# Editing a nanobody against an LprI-like domain

Target, a lysozyme inhibitor LprI-like N-terminal domain-containing protein: MHHQPWIFGLAVTLLLGVGGGSSAARAAPLDCSHIELSEQVDRCAQQDKERADNALNQSYQALLERVHNLYPRSLLQEQEYLGKLKNAQRAWIKYRDSTCVLEAFEVAPGKPAHVTLINRCVTRLSNERSRYLEQLLPQ

Starting nanobody (VHH): DVQLVESGGGLVQPGGSLRLSCAASESIVSTSSMAWYRQGPGEQRELVAVIYRSGSTLYADSVKGRFTISRDNAKNMVYLLMSNLRPEDTAVYYCNRYQADPWGQGTQVTVSS

The site is a helical surface of the target, with polar residues such as N57, Q61, E65 and E78, hydrophobic L64, L75 and L82, and basic K86 and R90. The structures here are models, and every effect on binding is a prediction drawn from them rather than a measurement.

Nanobody numbering is sequential. Each design is built on the current lead, initially the starting sequence, and compared with it.

## 1. R97H+Q99E

This CDR3 pair ranks worse. H97 packs against target A11, but E99 loses the glutamine's contacts with target L64 and L82 and its backbone hydrogen bond to target Y60. The pose shifts, breaking salt bridges to target E65 and R90. Burying a charge beside leucines may be costly, though neither edit is isolated.

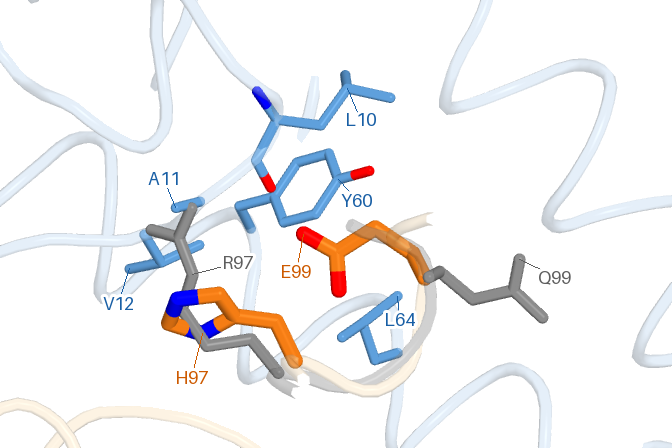
R97H+Q99E near target A11, Y60 and L64, with old side chains gray, new ones orange and target residues blue. Only one of the repeated predictions is pictured each time, with dashes for its possible hydrogen bonds; the description keeps to bonds found in a majority of the models.

## 2. S32Y

Predicted affinity is essentially unchanged. In CDR1, tyrosine keeps the serine's packing on target Q61 and adds a hydrogen bond to target N57. The binder shifts, however, and its Y98 and Q99 leave target L64, perhaps cancelling the gain. The current lead stays.

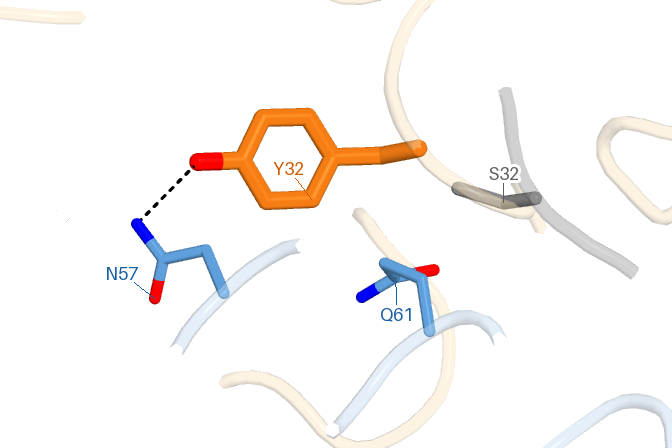
S32Y beside target N57 and Q61.

## 3. S32P

The calculation disfavors proline here. It only grazes target Q61, where serine packed, and binder R53 loses its salt bridge to target E65. Proline restricts the backbone and lacks an amide hydrogen, which may suit this loop poorly.

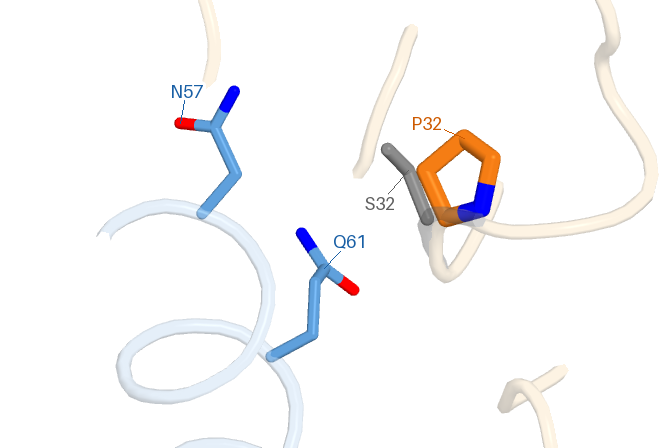
S32P with target N57 and Q61.

## 4. D101S

The modelled interface deteriorates. In CDR3, aspartate forms salt bridges with target K86 and R90, whereas serine manages only a hydrogen bond to R90. A neutral hydroxyl is probably a weak substitute for an acid at this basic patch.

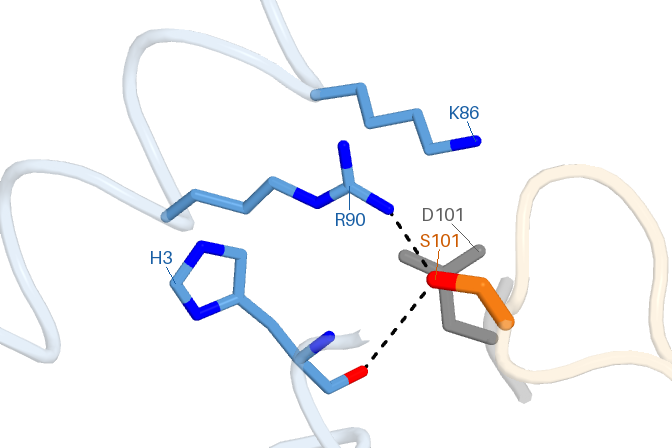
D101S near target K86 and R90.

## 5. L58W

This design ranks far worse. The CDR2 leucine rests against target L75, a natural hydrophobic pairing. With tryptophan no reliable binding pose emerges, so excess bulk is a plausible cause but remains a guess.

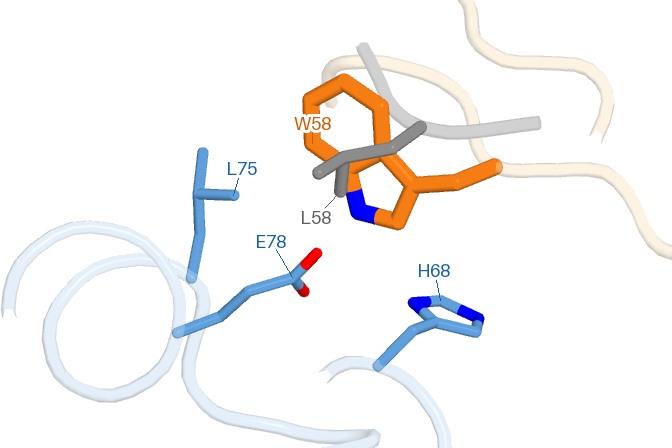
L58W with target H68, L75 and E78.

## 6. Y52N

Predicted affinity is much lower, and the complex cannot be modelled with confidence. The CDR2 tyrosine packs against target E65 and H68 while hydrogen bonding to H68 and E78. Asparagine is polar too, but probably lacks the reach and broad ring to do both jobs.

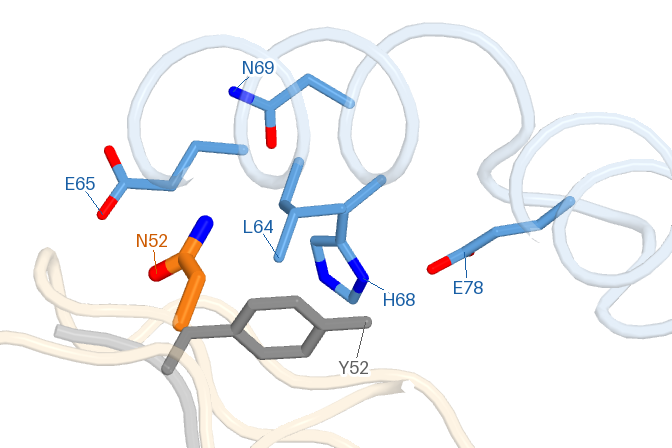
Y52N among target L64, E65, H68 and E78.

## 7. A100E

This CDR3 edit is predicted to boost binding and becomes the current lead. The contacts do not explain why: alanine brushes target K86, glutamate finds no stable partner, and binder Y52 and Q99 each lose interactions. A general attraction to the target's basic patch is one possibility.

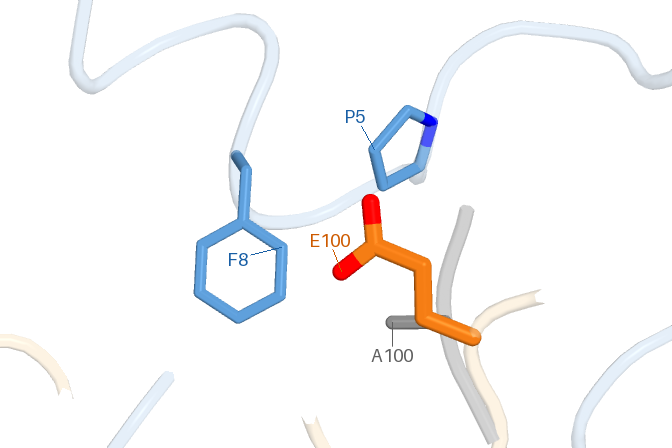
A100E with target P5 and F8.

## 8. Y52D+D101Q

The pair is strongly disfavored by the calculation and yields no dependable pose. In the current lead, Y52 packs on target L64, E65 and H68 and hydrogen bonds to E78, while binder D101 pairs with target K86. The edits put an acid near glutamates and remove one from a lysine, so either could be responsible.

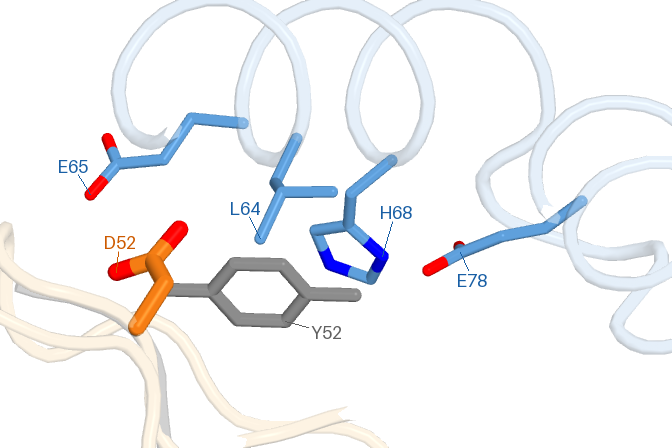
Y52D near target L64, E65, H68 and E78.

## 9. Y52D+R97N

The design ranks far worse, with no trustworthy pose. Binder R97 only skims target P5, so suspicion falls on losing the tyrosine ring and placing negative charge near target E65 and E78. A contribution from R97N cannot be excluded.

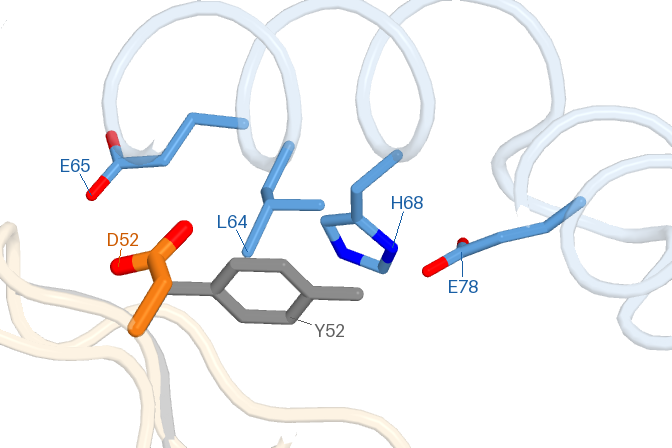
Y52D set against target L64, E65, H68 and E78.

## 10. Y52N+R97S

The modelled interface deteriorates sharply. N52 still hydrogen bonds to target E78, but in a shifted pose it packs on target L75 instead of L64, E65 and H68. S97 has no lasting contact, and CDR1 loses its hydrogen bonds to target N57 and Q61. Reaching E78 is apparently not enough to replace the tyrosine.

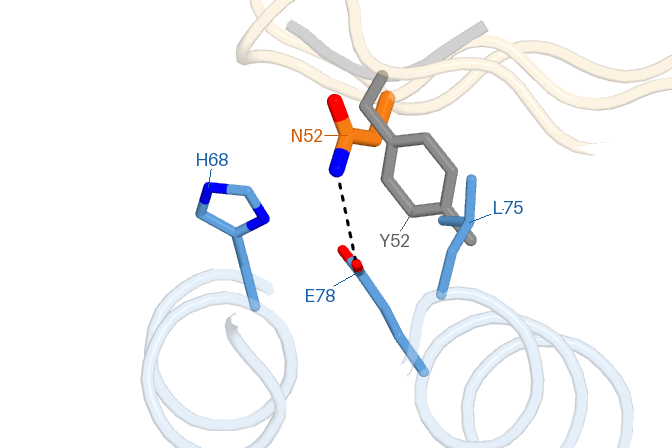
Y52N with target H68, L75 and E78.

## 11. Q99M

Predicted affinity is higher, and Q99M joins A100E in the current lead. Both side chains pack against target L82, but flexible, nonpolar methionine is likely a better partner for leucine than an amide is. Binder Y52 also regains its hydrogen bond to target H68.

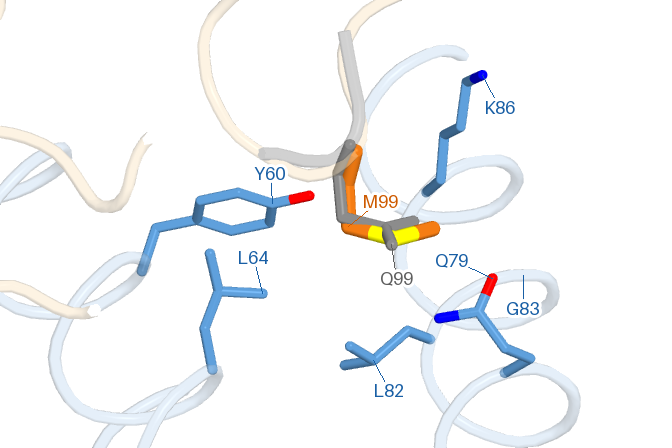
Q99M near target Y60, L64, L82 and K86.

## 12. S33N+Y52H

Together these are predicted to diminish binding greatly, and no convincing pose is found. Binder S33 hydrogen bonds to target Q61 through both backbone and side chain, an arrangement asparagine could disturb. Histidine keeps a ring at 52 but may fall short of target E78. The effects cannot be separated.

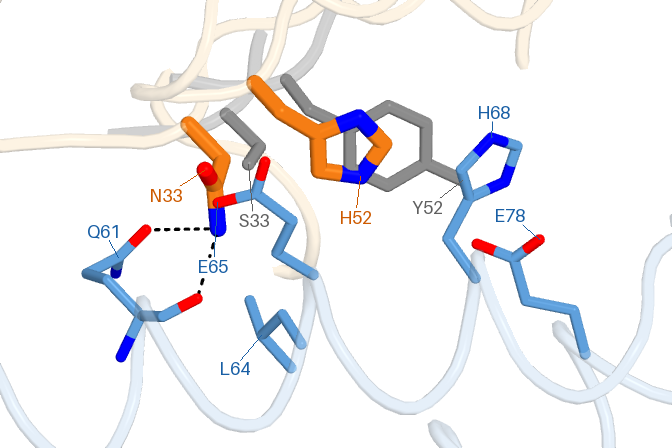
S33N+Y52H with target Q61, E65, H68 and E78.

## 13. R97I

Isoleucine ranks worse. Neither residue contacts the target consistently, and the shifted pose even adds a salt bridge from binder E100 to target R90. The contacts leave the result unexplained, though arginine may help shape CDR3.

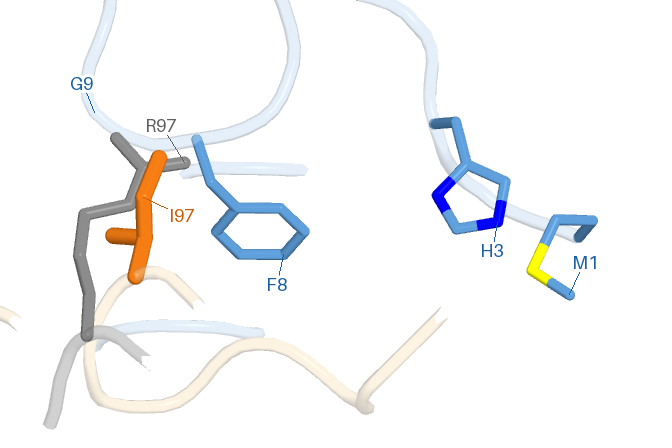
R97I with target M1, H3, F8 and G9.

## 14. S32T+E100P

Predicted affinity is far lower. Both new residues make more contact than the old ones: T32 packs on target Q61, and P100 on target Y60, Q89 and R90. But the pose moves, and binder T31, Y52 and S54 lose hydrogen bonds to target N57, H68 and E65, respectively. The added packing seems not to repay those losses.

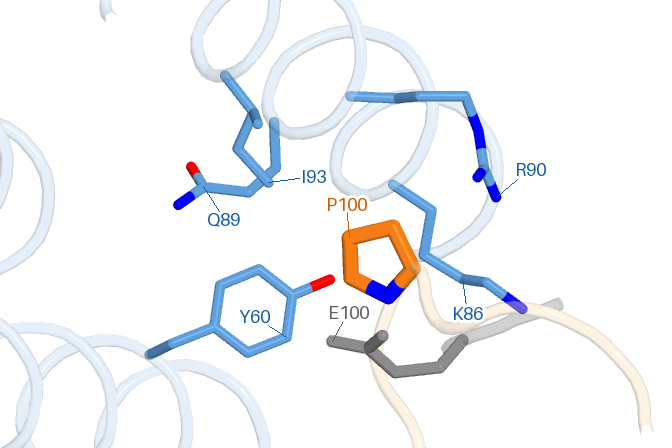
E100P beside target Y60, Q89 and R90.

## 15. S33R

The calculation heavily disfavors this edit and gives no credible pose. Serine holds target Q61 at close range, so the long, charged arginine probably has too little room to preserve that hydrogen bonding.

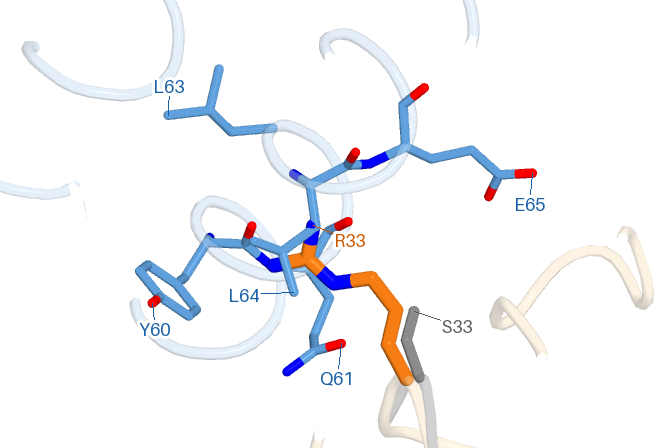
S33R near target Y60, Q61 and L64.

## 16. R53L+S56R

The modelled interface improves, and this CDR2 pair enters the current lead. L53 packs on target Q61 as the arginine did. Where S56 hardly reaches target E65, R56 lies against it and hydrogen bonds to target N69.

The pose shifts, bringing binder L47 onto target L75 and binder Y52 onto target L64, while the Y52 hydrogen bond to target H68 and the D101 salt bridge to target K86 disappear. The positive charge may be better placed at 56, but neither edit is tested alone.

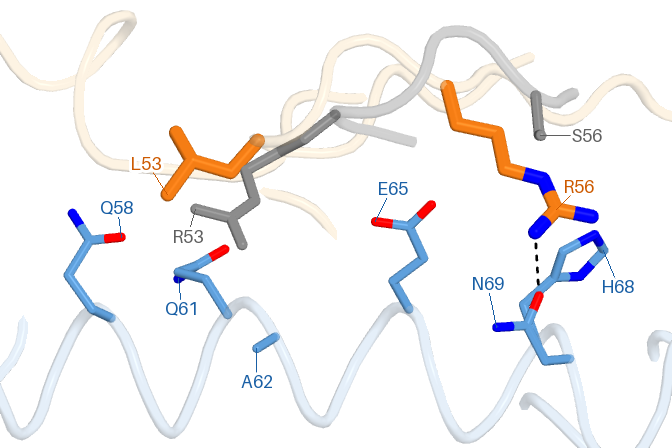
R53L+S56R with target Q61, E65 and N69.

## What this target wants from a binder

The best design carries R53L+S56R+Q99M+A100E. It ranks far better than the start, and its interface is predicted with confidence.

Final sequence: DVQLVESGGGLVQPGGSLRLSCAASESIVSTSSMAWYRQGPGEQRELVAVIYLSGRTLYADSVKGRFTISRDNAKNMVYLLMSNLRPEDTAVYYCNRYMEDPWGQGTQVTVSS

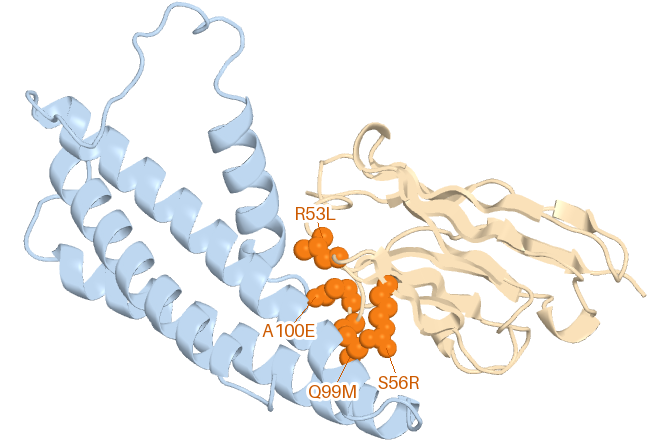
The final complex, with the target pale blue, the binder pale orange and the changed side chains as orange spheres.

The predictions favor keeping tyrosine at binder position 52, where it spans target L64, E65 and H68 and hydrogen bonds to E78. Every design replacing it ranks far worse. They also favor small, polar S33 against target Q61, alongside the T31 backbone bond to target N57. Around these, the final model uses binder S54 and R56 at target E65 and N69, and the binder's leucines 47, 53 and 58 on target L75, Q61 and H68, respectively.

In CDR3, the calculation prefers nonpolar methionine at 99 against target L82, next to Y98, which hydrogen bonds to target E78 and Q79 and is never varied. It also favors acids toward the basic patch: binder E100 ends up paired with target R90, and D101 ranks above serine in the starting background.

The predictions argue against proline at 32, bulk at 33 or 58, and replacing R97 despite its sparse contacts. Extra contacts alone are a poor guide, since several designs gain some and still rank worse.